Designing a minibinder against a bacterial NIPSNAP domain-containing protein

The starting design is an 87-residue minibinder that sits against a bacterial NIPSNAP domain-containing protein, using its third and fourth helices, two strands and nearby loops. All structures and binding outcomes described here come from computation, and none has been measured in a laboratory.

Target sequence: MITVVRTFDVQHGKLQEAIAWATKMAAYQKETGSPSQPSVVRNINGAIDQLYYVVNWESLAIWEEWIKKGRQDPQLQQLLAERDTVFVAETVNLYETVG

Starting design: HDLEEILARFAGDVVLVTPDELEALYRASEAVAALAEAQGDPNAERLRRFVERIRAQLEYLRERGPEQSVYFSFSALYRFYLRLRAQ

The two are predicted to dock like this:
Amino acid sequence: MITVVRTFDVQHGKLQEAIAWATKMAAYQKETGSPSQPSVVRNINGAIDQLYYVVNWESLAIWEEWIKKGRQDPQLQQLLAERDTVFVAETVNLYETVG
Amino acid sequence: HDLEEILARFAGDVVLVTPDELEALYRASEAVAALAEAQGDPNAERLRRFVERIRAQLEYLRERGPEQSVYFSFSALYRFYLRLRAQ
């Protein structure tokens, strides 16, 4: 199992918009048959301008196929364009389940 | 133009980058952070934290060799740079 964590740095003054965006993104993934329900969480101890989008995948290959298919989906591309209006940066981490 | 060219080349959602590509993107990201600081942009500190995360990842990758690649996303940074430049 692979956990993909996207860590978003929220633009100054855009926290509510960023949360609204992440909620729409999670709904999109649920509607398009993602095998795993996304979790949206924010840091409340330290860097409070960070939002985390967490998704578990059965394998790296399944996640990579999702990314590939999404490049051809106009709805996803619109959501990603909206993403870029509320964040200044994004970090992607991939974790393997070990326990 | 070099800054815009490198960011635009990697501006897709999640892309696989080599250590050499990440080095170039690190320097580009540092330049964007410096531009934000020069303009007094309130996001400058956030950008410096992002630049530090890139630097830390780059150190790790150099230990593993030049053929190691990691997934990164520079789309938001690229769009932010375009807005800063337009000012």

On helix 3, binder Arg46 and Arg49 form salt bridges with target Asp49, and binder Arg53 forms one with target Asp9. Helix 4 lies along target Asp84, Phe87 and Val88. Binder Val14 and Tyr71, on the strands, meet target Trp63, while binder Asp13 pairs with target Arg6 and Arg83.

Each round makes one or more substitutions in the reference, the best design so far. They are carried forward only if predicted binding improves.

Round 1. Predicted binding with I54V holds. This helix 3 position makes no lasting contact with the target as either isoleucine or valine, so trimming one carbon plausibly leaves the interface undisturbed. The starting design remains the reference.

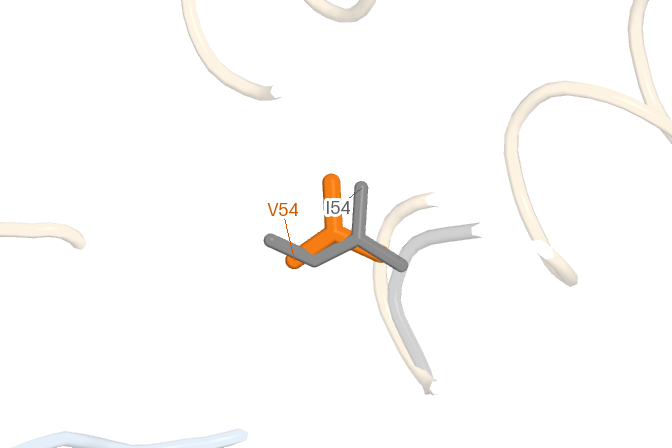
The I54V site, with the old side chain gray and the new one orange; target residues, blue in close-ups, are too distant to appear. These views use one predicted model apiece and draw its polar contacts as dashes; the discussion ignores those that don't recur across predictions.

Round 2. With L58A, Q68S and A76P, interaction with the target is predicted to be favoured. Binder positions 58 and 68 make no stable target contact before or after. On helix 4, Ala76 touches target Asp84, Phe87 and Val88 and makes a backbone hydrogen bond to Asp84; Pro76 gives up that bond and rests against target Arg83, Phe87 and Ala89. Proline may stiffen the start of the helix, but no single substitution can take the credit. All three enter the reference.

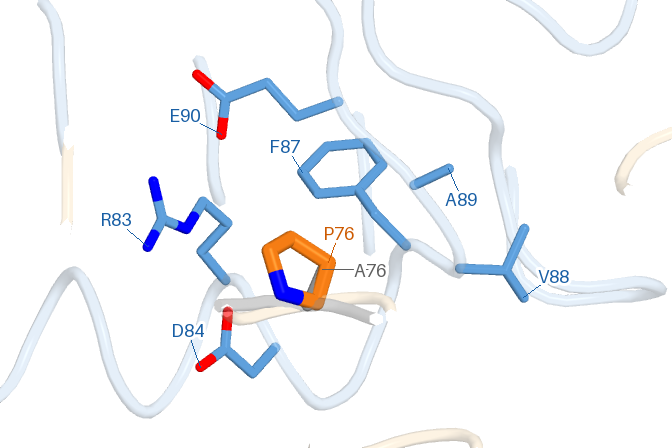
A76P beside target Arg83, Asp84, Phe87 and Ala89.

Round 3. Given F80M, computed binding drops. Methionine on helix 4 still touches target Val88, as phenylalanine does, but binder Leu77 loses its backbone hydrogen bond to that valine. The rigid ring may seat the helix better than a flexible chain can. Phe80 stays.

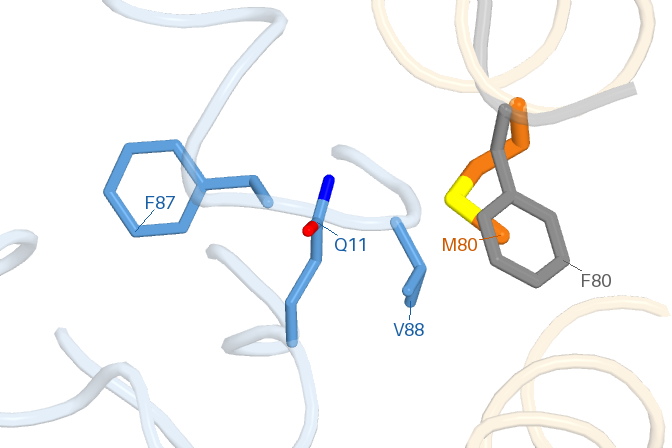
F80M with target Gln11, Phe87 and Val88.

Round 4. Relative to the reference, V14L makes the modelled interaction stronger. On strand 1, valine touches target Trp63 and makes a backbone hydrogen bond to target Arg71. Leucine keeps both and also reaches target Arg6, Ile67 and Val92, which suggests that its longer side chain better fills this largely hydrophobic patch. Leu14 is carried forward.

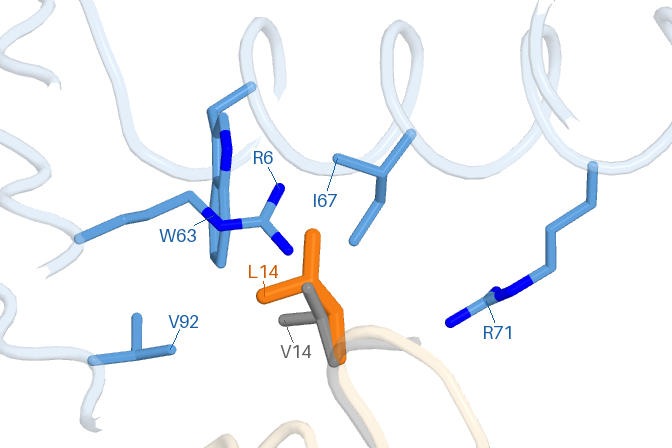
V14L among target Arg6, Trp63, Ile67, Arg71 and Val92.

Round 5. The F72Q variant is predicted to bind more strongly than the reference. Phenylalanine on strand 2 leans on target Thr91, whereas glutamine touches target Val92 and hydrogen bonds to its backbone. Binder Gln57 also gains a hydrogen bond to target Asn93. An amide probably suits this strand because it can satisfy a polar backbone group, which a phenyl ring cannot. Gln72 joins the reference.

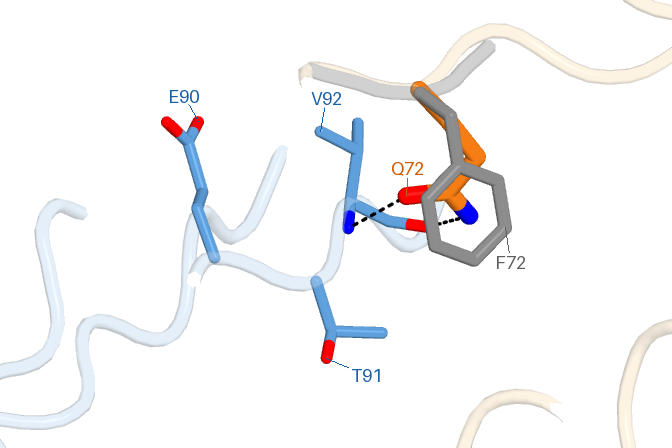
F72Q alongside target Glu90, Thr91 and Val92.

Round 6. Predicted binding with L77V holds. Valine on helix 4 preserves the backbone hydrogen bond to target Val88 and adds contact with target Ala89, while binder Asn43, Arg46 and Leu47 lose touch with Val88. Gain and loss may cancel, and Leu77 stays.

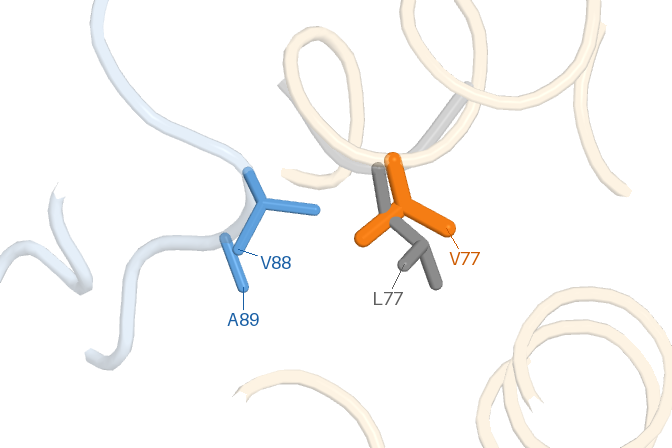
L77V near target Val88 and Ala89.

Round 7. With L14A, Q72F and P76S, interaction is expected to be disfavoured. Binder Ala14 no longer reaches target Arg6 or Val92, and binder Phe72 loses the hydrogen bond to the Val92 backbone. Binder Ser76 gains hydrogen bonding to target Asp84, apparently without making up the difference. The result agrees with rounds 4 and 5, though the shares cannot be separated. None is kept.

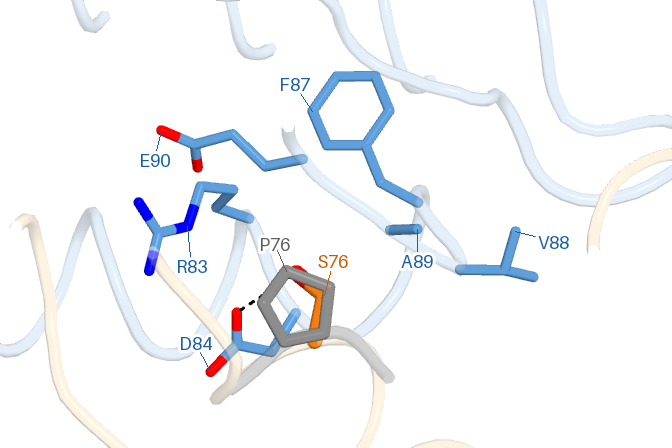
P76S with target Arg83, Asp84 and Phe87 through Glu90.

Round 8. Given N43T, R53H and S75Y, predicted binding drops sharply. On helix 3, Thr43 still touches target Val88 but lacks asparagine's hydrogen bond to the target His12 backbone. Binder His53 merely touches target Thr91, where arginine hydrogen bonds to it and pairs with target Asp9. On helix 4, Tyr75 replaces a hydrogen bond to target Asp84 with simple contact. These polar losses together probably explain the fall, and the reference stands.

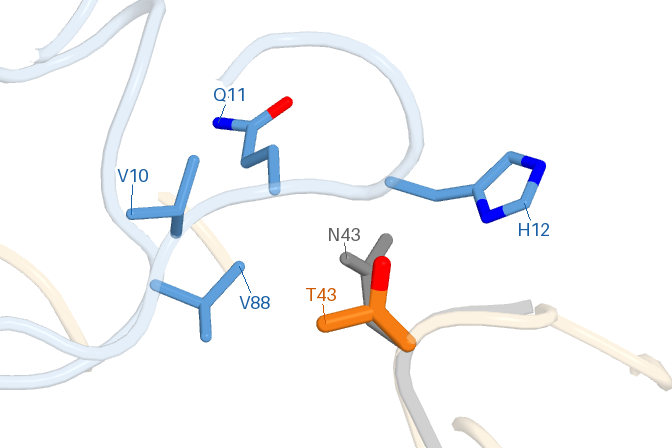
N43T beside target Val10, Gln11, His12 and Val88.

Round 9. Relative to the reference, R49K makes the computed interaction neither stronger nor weaker. Lysine on helix 3 loses arginine's salt bridge to target Asp49 and finds no other lasting partner. That bridge seems dispensable, perhaps because binder Arg46 pairs with the same aspartate. The reference keeps Arg49.

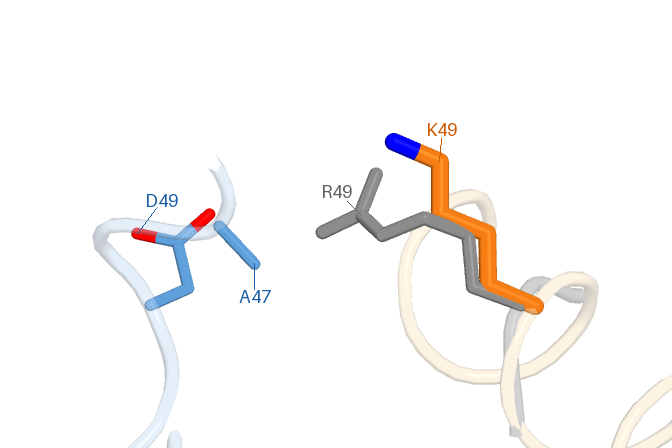
R49K with target Ala47 and Asp49.

Round 10. The variant with R46W, L77Q and F80I is predicted to bind far less strongly than the reference. Binder Trp46 still lies against target His12 and Asp49, but loses arginine's salt bridge and its hydrogen bond to the target Val10 backbone. Binder Gln77 loses the backbone bond to target Val88, which binder Ile80 only grazes. Charge pairing and hydrophobic fit both appear to suffer, and the set is discarded.

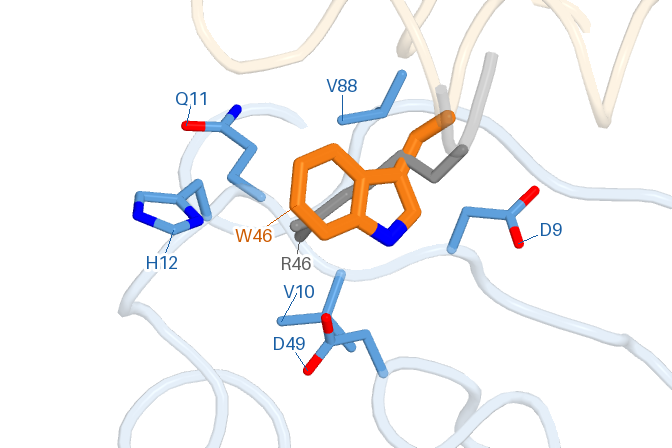
R46W among target Val10, His12, Asp49 and Val88.

Round 11. Modelled binding with R83K holds. The binder's Arg83, on helix 4, hydrogen bonds to target Gln11 and the target Asp84 backbone. Lysine loses both bonds and sits near the like charge of target Lys14, so the contacts do not explain the level result. The reference is unchanged.

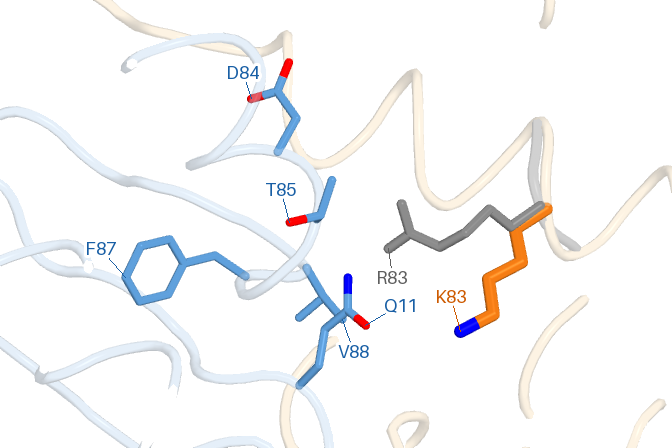
Binder R83K near target Gln11, Asp84 and Thr85.

Round 12. With L14N, Y71R and P76I, interaction is predicted to be disfavoured. Binder Asn14 hydrogen bonds to target Arg6, but loses target Val92 and the backbone bond to target Arg71, while binder Asp13 loses its bridge to Arg6. Binder Arg71 gains a salt bridge with target Glu64 and gives up target Ile67; binder Ile76 extends to target Phe8. A polar amide in the hydrophobic patch is one plausible cost, though it is not tested alone. All three are dropped.

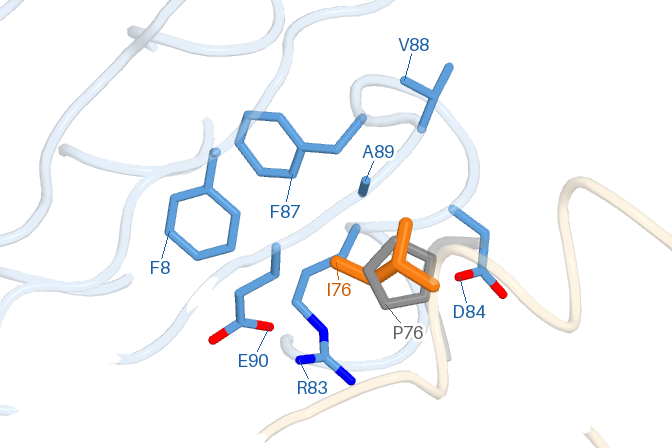
P76I with target Phe8, Arg83, Phe87, Val88 and Ala89.

Round 13. Given L77G, expected binding drops steeply. The backbone hydrogen bond to target Val88 survives, so this residue's own contact does not account for the loss, although other contacts shift, with binder Ser73 losing its bond to target Arg6. Since valine is tolerated here, glycine may remove supporting bulk or make helix 4 too flexible. Leu77 stays.

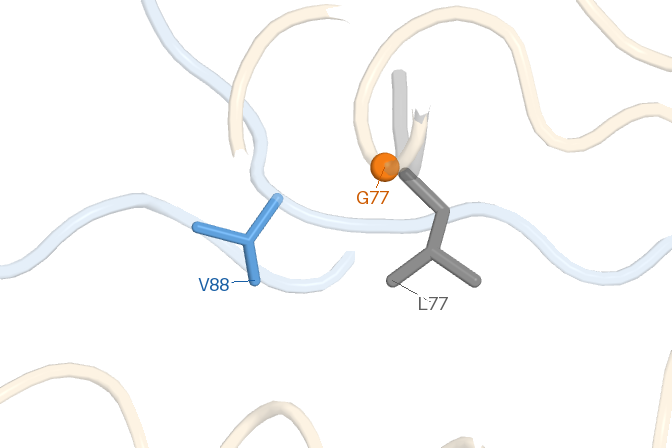
L77G next to target Val88.

Round 14. Relative to the reference, P42S, P76F and F80K make the predicted interaction much weaker. Ser42, in a binder loop, loses proline's contact with target His12. Binder Phe76 leaves target Arg83 and Asp84 for Val88 and Glu90, and binder Lys80 no longer covers Val88. A cost at position 80 would fit round 3, but any of the three may contribute. None is carried forward.

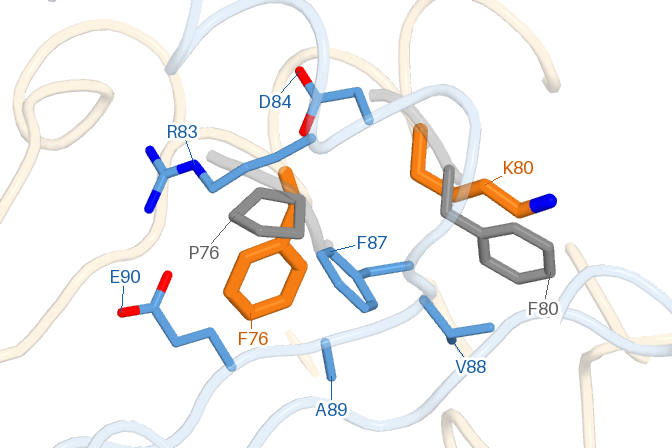
P76F and F80K with target Arg83, Asp84 and Phe87 through Glu90.

Round 15. The variant with Q72F, S73V and P76G is computed to bind far less strongly than the reference. On strand 2, Phe72 and Val73 lose the hydrogen bonds to the target's Val92 backbone and Arg6, respectively. Binder Gly76 only brushes target Asp84 and Val88, where proline sits against target Arg83, Asp84 and Ala89. Lost polar pairing and a looser helix are likely causes, and the reference stands.

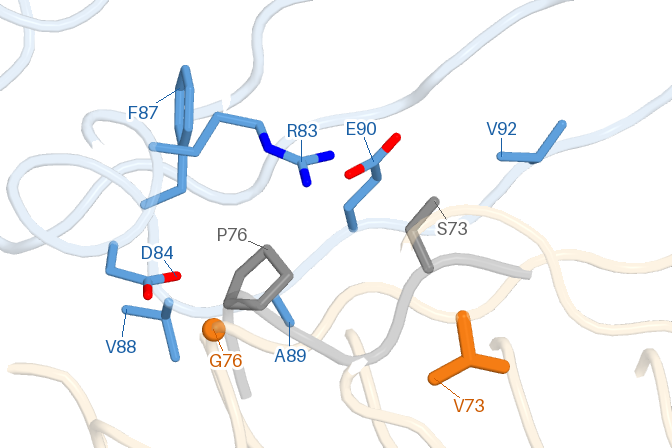
P76G and S73V near target Arg83, Asp84, Val88, Glu90 and Val92.

Round 16. Predicted binding with L47R, R49A and F80M worsens greatly. On helix 3, Arg47 keeps leucine's contact with target Val88 but brings a charge to that nonpolar residue, while Ala49 loses the bridge to target Asp49. Binder Met80 loses steady contact with the target. Rounds 3 and 9 suggest that the changes around Val88 matter more than the missing bridge. The set is discarded.

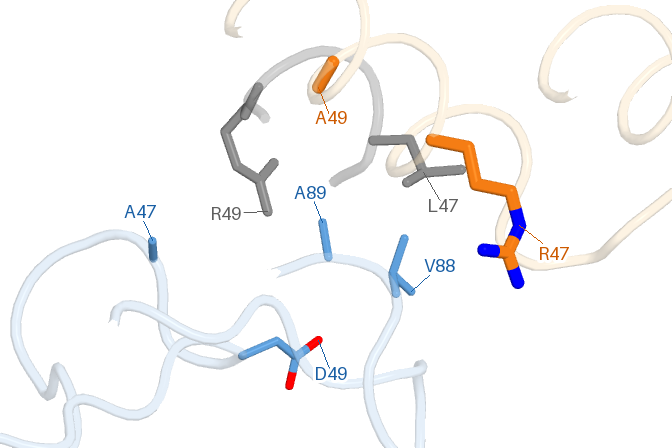
L47R and R49A with target Ala47, Asp49, Val88 and Ala89.

Round 17. With P76R, interaction is expected to be disfavoured. Arginine retains proline's contacts and adds salt bridges to target Asp84 and Glu90, but it also comes close to the positive target Arg83. Elsewhere, binder Gln57 loses its bond to target Asn93. Repulsion, or the loss of proline's rigidity, may outweigh the new bridges. Pro76 stays.

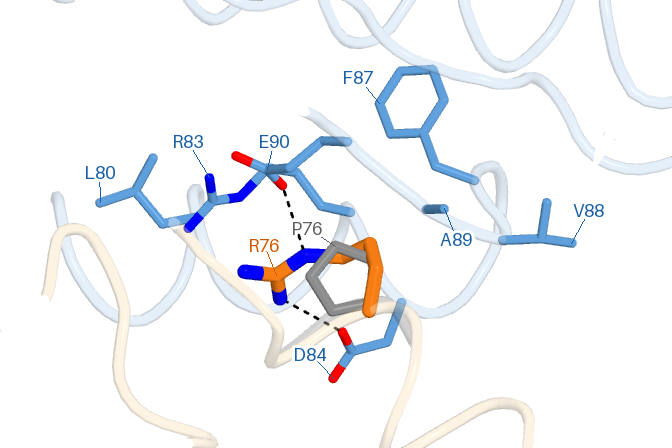
P76R among target Leu80, Arg83, Asp84, Phe87 and Glu90.

Round 18. Given D13V, F50V and P76S, modelled binding drops a long way. Val13, in a binder loop, still touches target Leu80 but cannot form aspartate's salt bridges to target Arg6 and Arg83. On helix 3, Val50 keeps target Ala89 and exchanges target Glu90 for Asp9, while binder Ser76 again hydrogen bonds to target Asp84. The lost charge pairing is a likely contributor, though it is not isolated. The reference is unchanged.

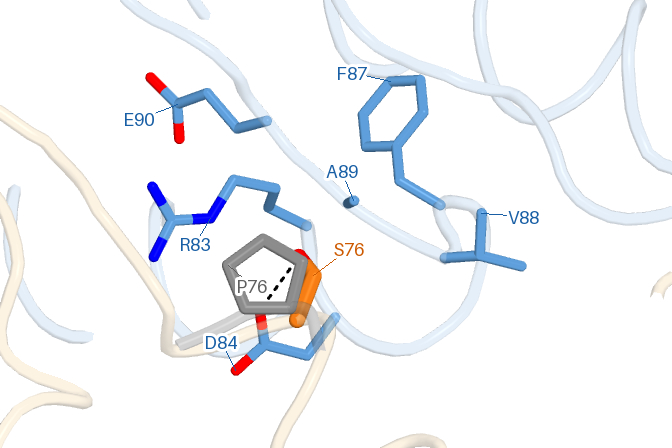
P76S beside target Arg83, Asp84, Phe87 and Ala89.

The best design overall is the reference reached in round 5. It carries V14L, L58A, Q68S, F72Q and A76P, and it is predicted to bind far better than the starting design, with a confidently modelled interface.

Final design: HDLEEILARFAGDLVLVTPDELEALYRASEAVAALAEAQGDPNAERLRRFVERIRAQAEYLRERGPESSVYQSFSPLYRFYLRLRAQ

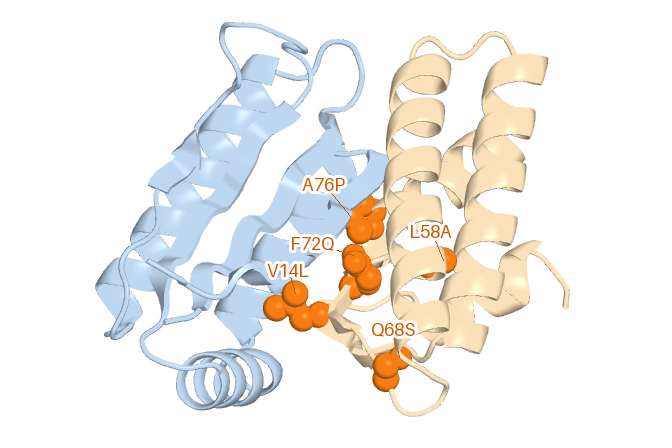
The whole final complex, with the target pale blue, the binder pale orange and the side chains that differ from the start as orange spheres.

What the predictions favour is clearest at two binder positions, each improved by a single substitution. Position 14 wants a leucine-sized hydrophobic side chain that spans target Trp63, Ile67 and Val92. Position 72 wants a polar side chain such as glutamine that can hydrogen bond to the target Val92 backbone. On helix 4, the predictions favour proline at 76, an aliphatic residue such as leucine or valine at 77, and phenylalanine at 80 against target Val88.

Around these lies a polar network, for which the evidence comes from combined substitutions and is less certain. The predictions favour keeping binder Asp13 against target Arg6 and Arg83, binder Arg46 and Arg53 against target Asp49 and Asp9, and the hydrogen bonds of binder Asn43, Ser73 and Ser75. Binder positions 49, 54 and 83 tolerate the conservative changes tried.

They argue against glycine at binder position 77, methionine at 80 and arginine at 76, and more tentatively against charges beside target Val88 or nonpolar replacements for established polar partners. A new salt bridge or hydrogen bond is not enough on its own to raise predicted binding: the side chain must also suit the shape and charge of its neighbours.